The target was a reverse transcriptase-like protein from a Nitrospirota bacterium.

Target sequence: MSKNLLIYASGWENRAGKAIVKIRIKDEDNLRLLRYINETIDAKDRMEAEYEAFIHGLFNAYTLQAERVRFIFDNKEVVDLFNSKRIKNKLLKPMQDQVKKLIMGFKEVKVEYLEPIQEEVALAG

Starting nanobody, numbered sequentially along the chain: QVQLVESGGGLVQAGGSLRLSCAASGSTSSIIAMGWYRQAPGKQRELVAAILYDGLKYYADSVKGRFTLSRDNAKNTVYLQMNSLKPEDTAVYYCNVLADGWYWGQGTQVTVSS

Predicted complex (target, then binder):
Amino acid sequence: MSKNLLIYASGWENRAGKAIVKIRIKDEDNLRLLRYINETIDAKDRMEAEYEAFIHGLFNAYTLQAERVRFIFDNKEVVDLFNSKRIKNKLLKPMQDQVKKLIMGFKEVKVEYLEPIQEEVALAG
Amino acid sequence: QVQLVESGGGLVQAGGSLRLSCAASGSTSSIIAMGWYRQAPGKQRELVAAILYDGLKYYADSVKGRFTLSRDNAKNTVYLQMNSLKPEDTAVYYCNVLADGWYWGQGTQVTVSS
């Protein structure tokens, strides 16, 4: 089992109060798909759905005993918010706090935005 | 700082049951997840079951339907109820806590005789 994971994560509001979360977890070294999550969850908006995907991805990385994780999001706002460490709003703050605690358990967590070339490959895969 | 106390291991015949417990103390307000790993001789340590702070649970495929993980939030204690035990469940079982770091217990031996 690789200690380094590549995680593609997205959350999309499906309707008021519901969202779809998609997560693909791959071994970063050989790109083998280790887990795929596609679930409908409770979420108030897209940013909350994105953070649910983030938290579930981190939990799955923990259950896979990962040491280093690289997240790829298709929403630049999530990436910018994570890297700035700013509180978005009071409603998102609890989820931001949980992510902050979860990432401390890994040797490294990187969060990146899906670039056009990487996005095309990820969607095709 | 989190301290872990494990208990409940032992020897049991196949088909039997055991209940493991892991109590966390210290800076427990920082705990995000708790779980159980196991390691058989000559094998890599593998995750058996884990629970996230919000109640979301994970089980390894080899134990689904037989093992049940539960948490007493007031005591910061997780329990692993192991039913229908098989010889292949024989291993040292380790409690793990994810908080401001990863914390490991000393391990407790579970031996399932055929």
């Amino acid at each position: 089992m690789s200690k380094n994971l590549l995680i593609y994560a997205s959350g999309w509001e499906n309707r008021a109060g519901k969202a779809i979360v998609k997560i693909r977890i791959k071994d970063e070294d050989n790109l083998r798909l280790l887990r795929y999550i596609n679930e409908t969850i409770d979420a108030k908006d897209r940013m909350e759905a994105e953070y649910e995907a983030f938290i579930h991805g981190l939990f799955n990385a923990y259950t896979l005993q990962a040491e280093r994780v690289r997240f790829i999001f298709d929403n630049k706002e999530v990436v910018d918010l994570f890297n700035s460490k700013r509180i978005k709003n009071k409603l998102l703050k609890p989820m931001q706090d949980q992510v902050k605690k979860l990432i401390m358990g890994f040797k490294e967590v990187k969060v990146e935005y899906l670039e056009p070339i990487q996005e095309e490959v990820a969607l095709a895969g | 700082q989190v301290q872990l106390v494990e208990s409940g291991g032992g020897l049991v015949q196949a088909g039997g049951s055991l209940r493991l417990s892991c109590a966390a103390s210290g800076s427990t307000s920082s705990i995000i997840a708790m779980g159980w790993y196991r390691q058989a001789p000559g094998k890599q340590r593998e995750l058996v079951a884990a629970i996230l702070y919000d109640g979301l649970k994970y089980y390894a495929d080899s134990v689904k339907g037989r093992f049940t993980l539960s948490r007493d939030n007031a005591k910061n204690t997780v329990y692993l109820q192991m039913n229908s035990l098989k010889p292949e469940d024989t291993a040292v079982y380790y409690c793990n806590v994810l908080a401001d770091g990863w914390y490991w217990g000393q391990g407790t031996q579970v031996t399932v005789s055929s």

Every structure and binding outcome here was predicted by computation, and none was measured in an assay.

## Trial 1: W102Y

We began in the binder's CDR3 with W102Y, which was predicted to be harmless. The tryptophan had rested against target Y62 and G105. In a shifted pose, the tyrosine kept Y62, reached Q65 and A66, and hydrogen-bonded to the A66 backbone. The new contacts brought no net benefit, and the starting design remained the incumbent.

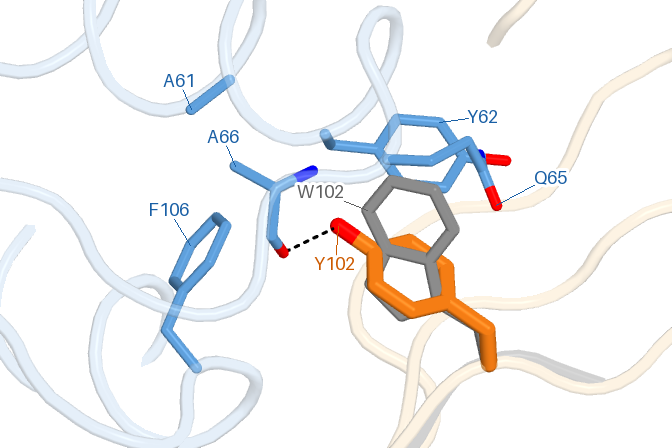
W102Y near target Y62, Q65 and A66, with the old binder laid onto the new pose, the old side chain gray, the new one orange and target residues blue. Dashes in these pictures mark polar contacts in a single prediction; a bond that most other predictions lack is treated as absent in the text.

## Trial 2: L56F+L98F

L56F+L98F, in CDR2 and CDR3, was expected to enhance affinity. Binder position 56 kept target H56 and traded F59 for E39 and I41 on a strand. Position 98, already against target Y62, added L102 and F106. The broader rings probably covered more surface, though their contributions could not be separated. This design became the incumbent.

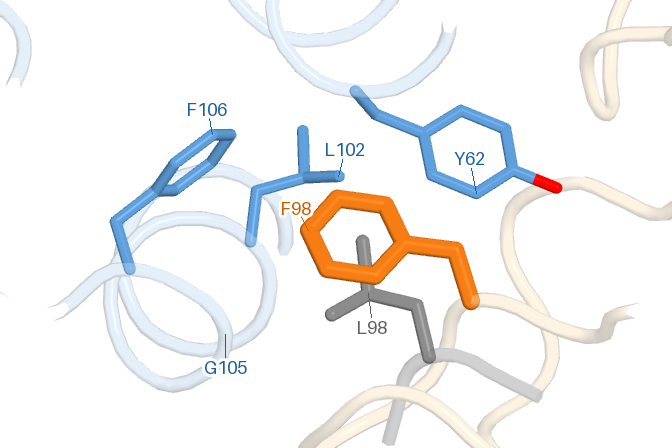
L98F among target Y62, L102, G105 and F106.

## Trial 3: L52W+Y58A

The CDR2 pair L52W+Y58A gave a large predicted loss. Binder L52 had nestled against target I55, H56 and F59, and the tryptophan exchanged H56 for L102 as the pose moved. Alanine at 58 gave up the tyrosine's packing and hydrogen bond with target R35. Either added bulk or the missing ring could have been responsible.

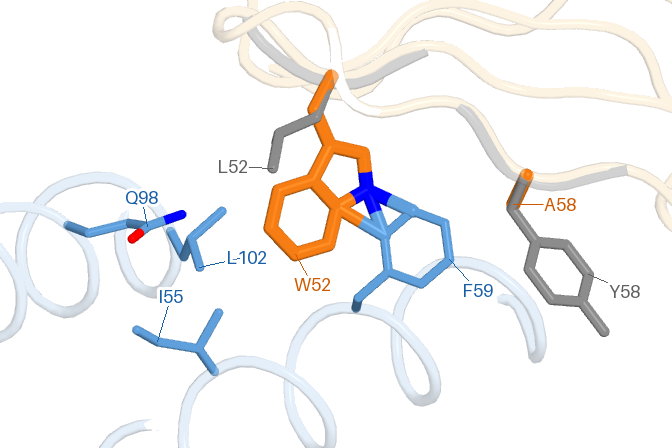
L52W+Y58A with target I55, F59, Q98 and L102, the old binder laid onto the new pose.

## Trial 4: L52F+F98S

L52F+F98S was predicted to be very harmful. No reliable binding arrangement emerged, so there were no new contacts to read. The pair had altered two hydrophobic patches at once, enlarging the binder's side chain against target I55, H56 and F59 and removing its ring from Y62, L102 and F106.

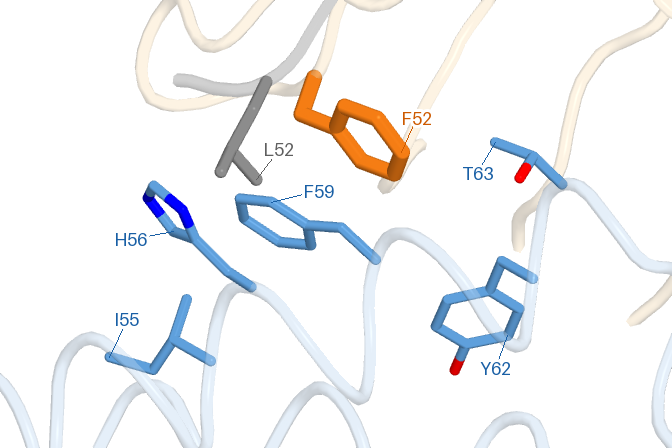
L52F with target I55, H56, F59, Y62 and T63.

## Trial 5: S30W+L52Y

Next came S30W+L52Y, expected to reduce affinity sharply. Again the binder could not be placed with confidence. Its CDR1 serine had only grazed target K101, whereas L52 had been well packed. I suspected that an aromatic ring fitted poorly at 52, but each one tried had come with a second mutation.

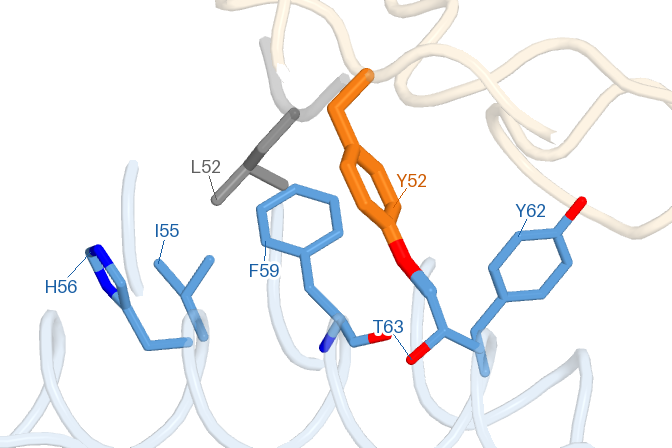
L52Y with target I55, H56, F59, Y62 and T63.

## Trial 6: M34K+L52K

M34K+L52K was expected to hurt badly. Binder position 34, in CDR1, only brushed target Y62 before and after, while the lysine at 52 kept F59 but lost I55 and H56. A charge probably suited that greasy patch poorly. Residue 34 usually points into a nanobody's core, so a lysine there may also have disturbed the fold.

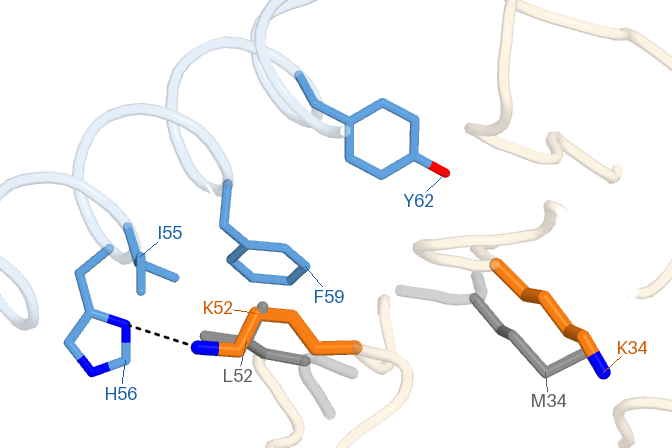
M34K+L52K with target I55, H56, F59 and Y62.

## Trial 7: A33I

A33I, in CDR1, produced a large predicted gain. The alanine had touched target F59 and Y62, and isoleucine held both while extending to L102. Its branched hydrocarbon seemed to fill space between these side chains that a methyl group had left open. Nearby, binder L47 picked up target Y62, although the framework lost its contacts with Q65. This design took over as the incumbent.

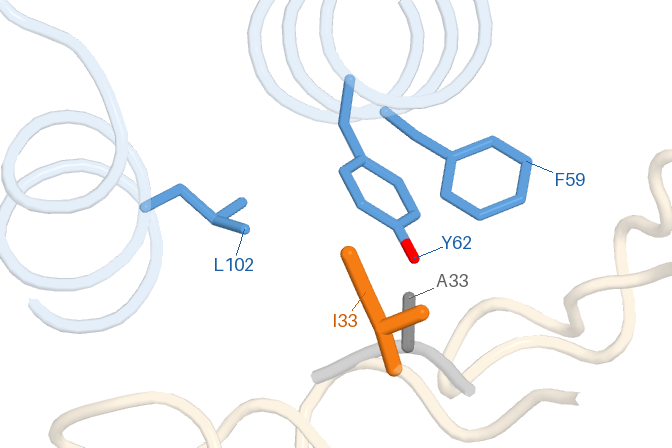
A33I beside target F59, Y62 and L102.

## Trial 8: I32Y

One residue earlier in CDR1, I32Y was predicted to be strongly harmful. The isoleucine had lain against target Q98, K101 and L102, but the tyrosine retained only Q98. In this setting, the ring apparently gave up nonpolar packing without gaining a hydrogen bond in return.

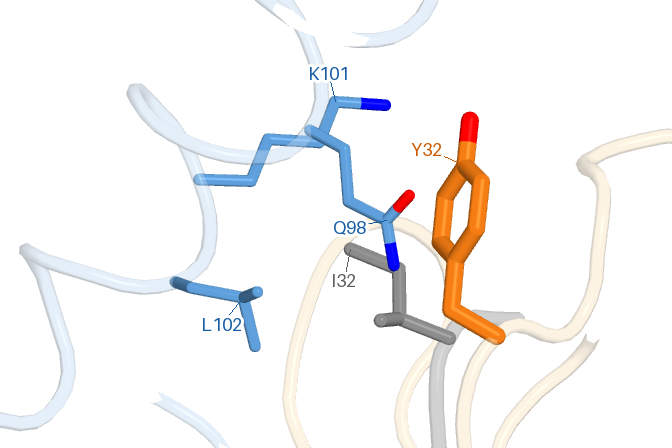
I32Y near target Q98, K101 and L102.

## Trial 9: I32Y+Y53P

I32Y+Y53P was also expected to reduce affinity greatly. This time binder Y32 hydrogen-bonded to target Q98 and touched L102. The CDR2 proline, however, made no lasting contact, where Y53 had engaged target E52, I55 and Q98. Neighboring binder L52 also slipped off target I55 and H56.

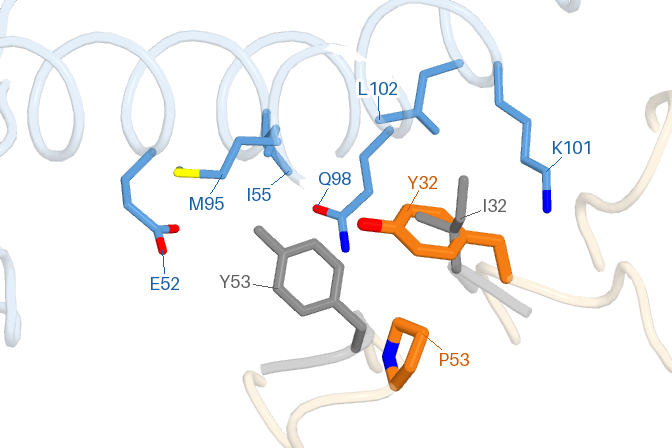
I32Y+Y53P with target E52, I55, M95, Q98, K101 and L102.

## Trial 10: Y53P

On its own, Y53P was a predicted loss. The binder's tyrosine had packed against target I55 and Q98 and hydrogen-bonded to E52 and Q98, and proline replaced none of this. A ring with a polar tip seemed well matched to this mixed surface, and proline may also have constrained the loop.

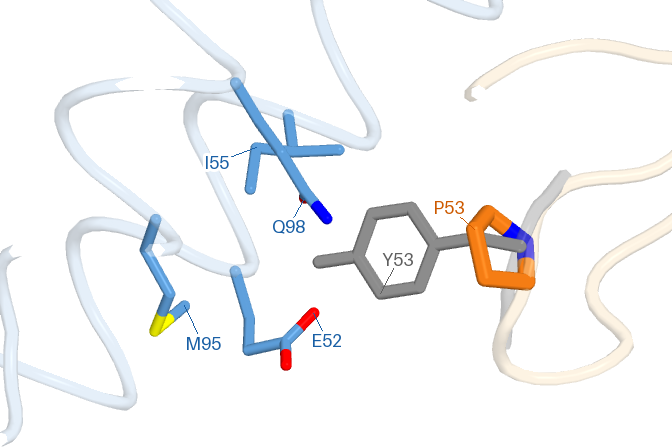
Y53P near target E52, I55, M95 and Q98.

## Trial 11: L52R+Y53N

L52R+Y53N was expected to hurt. In a shifted pose, the binder's arginine only skimmed target I55, F59, Q98 and L102. The asparagine preserved a hydrogen bond to target Q98 but lost the tyrosine's packing and its bond to E52. Two polar side chains apparently could not replace the close fit of the original pair.

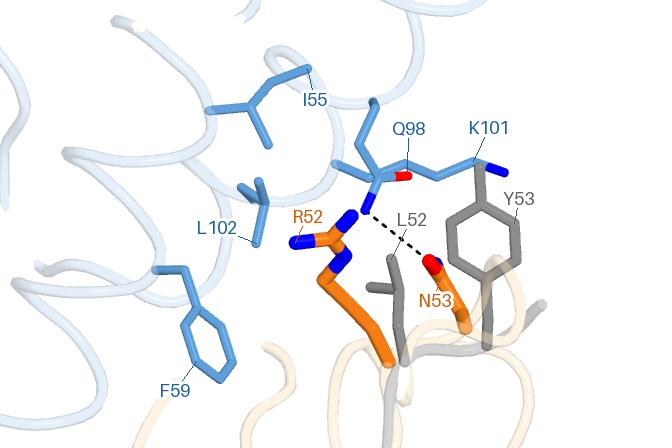
L52R+Y53N with target I55, F59, Q98, K101 and L102, the old binder laid onto the new pose.

## Trial 12: D54E+Y58K

The CDR2 mutations D54E+Y58K were predicted to be harmless. Binder D54 had hydrogen-bonded to target H56 while sitting near the like charge of E52, and glutamate left both behind as the pose shifted. The lysine kept the tyrosine's packing on target R35, F59 and T63, though it brought a positive charge near R35. Gains and costs may have cancelled, and the incumbent stayed.

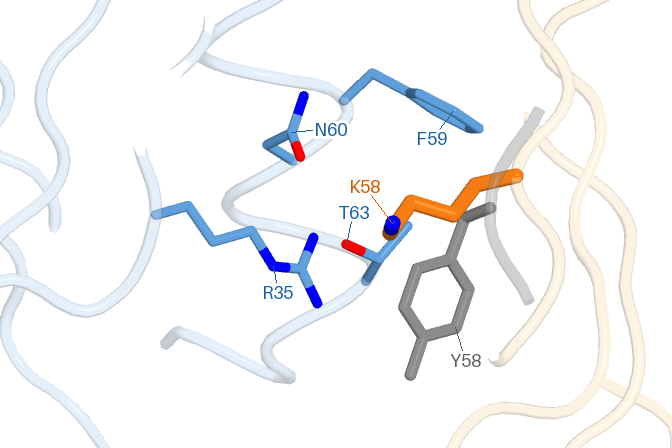
Y58K among target R35, F59, N60 and T63.

## Trial 13: I33W+D54H

For I33W+D54H, the predicted loss was large. The binder's tryptophan touched the same target residues as isoleucine, F59, Y62 and L102. The histidine exchanged a bond to target H56 for one to E52, removing the charge repulsion. These contacts did not explain the result, though tryptophan may have been too bulky for the space.

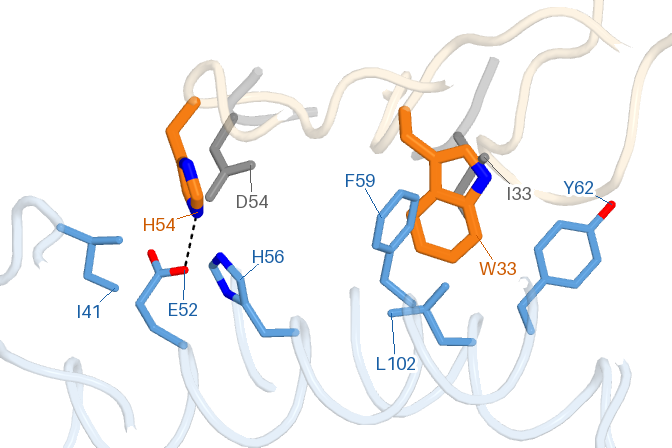
I33W+D54H with target I41, E52, H56, F59, Y62 and L102.

## Trial 14: I33L+F98Y

I33L+F98Y was predicted to be very harmful. Leucine at binder position 33 kept target F59 and Y62 but no longer reached L102. Tyrosine at 98 preserved the incumbent's packing on target K101 and L102 and added a hydrogen bond to the K101 backbone. Either the altered branching or the cost of burying a hydroxyl could have outweighed that bond.

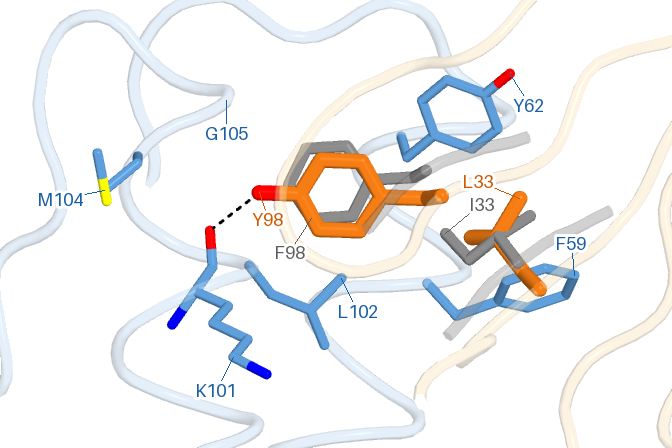
I33L+F98Y with target F59, Y62, K101, L102, M104 and G105.

## Trial 15: D54L

D54L was expected to reduce affinity substantially. It removed the repulsion with target E52 but also the bond to H56, leaving a leucine in only glancing contact with E52, I55 and M95. Binder Y37 and L47 also lost target Y62. A hydrophobic group with little to pack against probably suited this polar spot badly.

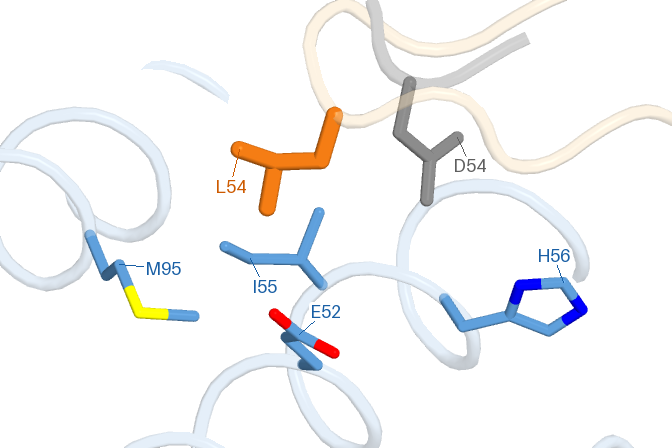
D54L near target E52, I55, H56 and M95.

## Trial 16: F98H

F98H brought a large predicted loss. The binder's histidine touched target K101 and L102 just as phenylalanine had, so the contacts alone gave no explanation. A smaller, more polar ring was plausibly a poorer partner for the leucine and the lysine's hydrocarbon stem.

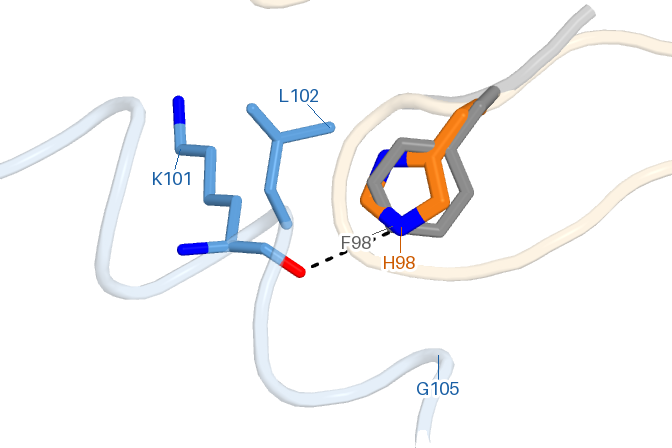
F98H beside target K101, L102 and G105.

## Trial 17: F56W+Y58D

F56W+Y58D was predicted to be harmful. The binder's tryptophan reached the same target residues as phenylalanine, E39, H56 and F59. The aspartate formed a salt bridge with target R35 and a hydrogen bond to T63, but binder Y37 and L47 lost hold of target Y62. The new polar pairings apparently did not make up for poorer packing.

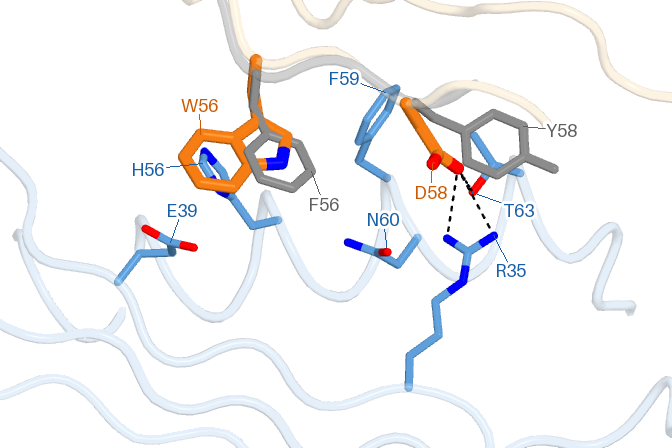
F56W+Y58D with target R35, E39, H56, F59, N60 and T63.

## Trial 18: I32Y+D54S

I32Y+D54S was expected to enhance affinity. The pose shifted, and binder Y32 packed on target Q98 and hydrogen-bonded to K101. The serine only brushed target E52, shedding both the repulsion and the bond to H56, while binder Y58 moved in to bond with H56. Since I32Y alone had been a large predicted loss, a small, neutral, polar residue at 54 may have allowed a pose that suited the tyrosine. D54S was never tried alone. The pair was kept in the new incumbent.

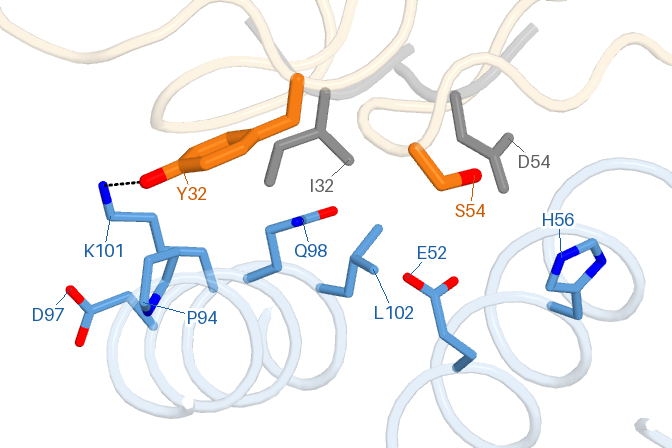
I32Y+D54S with target E52, H56, P94, D97, Q98, K101 and L102.

## What the predictions favored

The best design overall carried I32Y+A33I+D54S+L56F+L98F, a large predicted gain over the start, with a confidently modelled interface.

Final sequence: QVQLVESGGGLVQAGGSLRLSCAASGSTSSIYIMGWYRQAPGKQRELVAAILYSGFKYYADSVKGRFTLSRDNAKNTVYLQMNSLKPEDTAVYYCNVFADGWYWGQGTQVTVSS

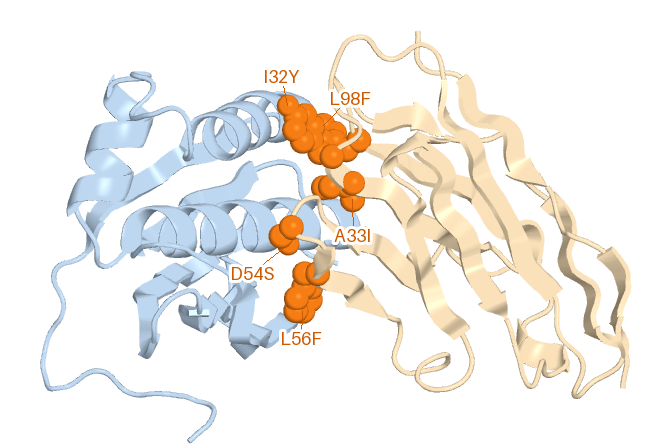
The final complex, with the target pale blue, the binder pale orange and side chains that differ from the start as orange spheres.

The predictions favored hydrophobic cover for the target's helical surface around F59, Y62 and L102. Binder I33, L47, A50, L52, Y58 and W102 gathered around target F59, while binder N96 hydrogen-bonded to target Y62. Isoleucine at 33 gave the clearest single predicted gain, and leucine at 52 outperformed every aromatic or charged replacement, though those always came with another mutation. Phenylalanine suited binder position 98, against target K101 and L102, and position 56, against target E39 and H56.

Around that core, the predictions favored tyrosines that could pack and hydrogen-bond: binder Y53 at target Q98, Y58 at target H56 and N60, and Y32 at target Q98 and K101, the last only when accompanied by serine at 54. There was some latitude, since tyrosine at binder position 102 was tolerated, as was lysine at 58 alongside glutamate at 54.

They argued against proline at binder position 53, leucine at 54 and histidine at 98, and, less directly, against extra bulk at 33 and bulk or charge at 52. Above all, they favored a close fit, because added hydrogen bonds or a salt bridge repeatedly failed to bring a predicted gain when packing suffered.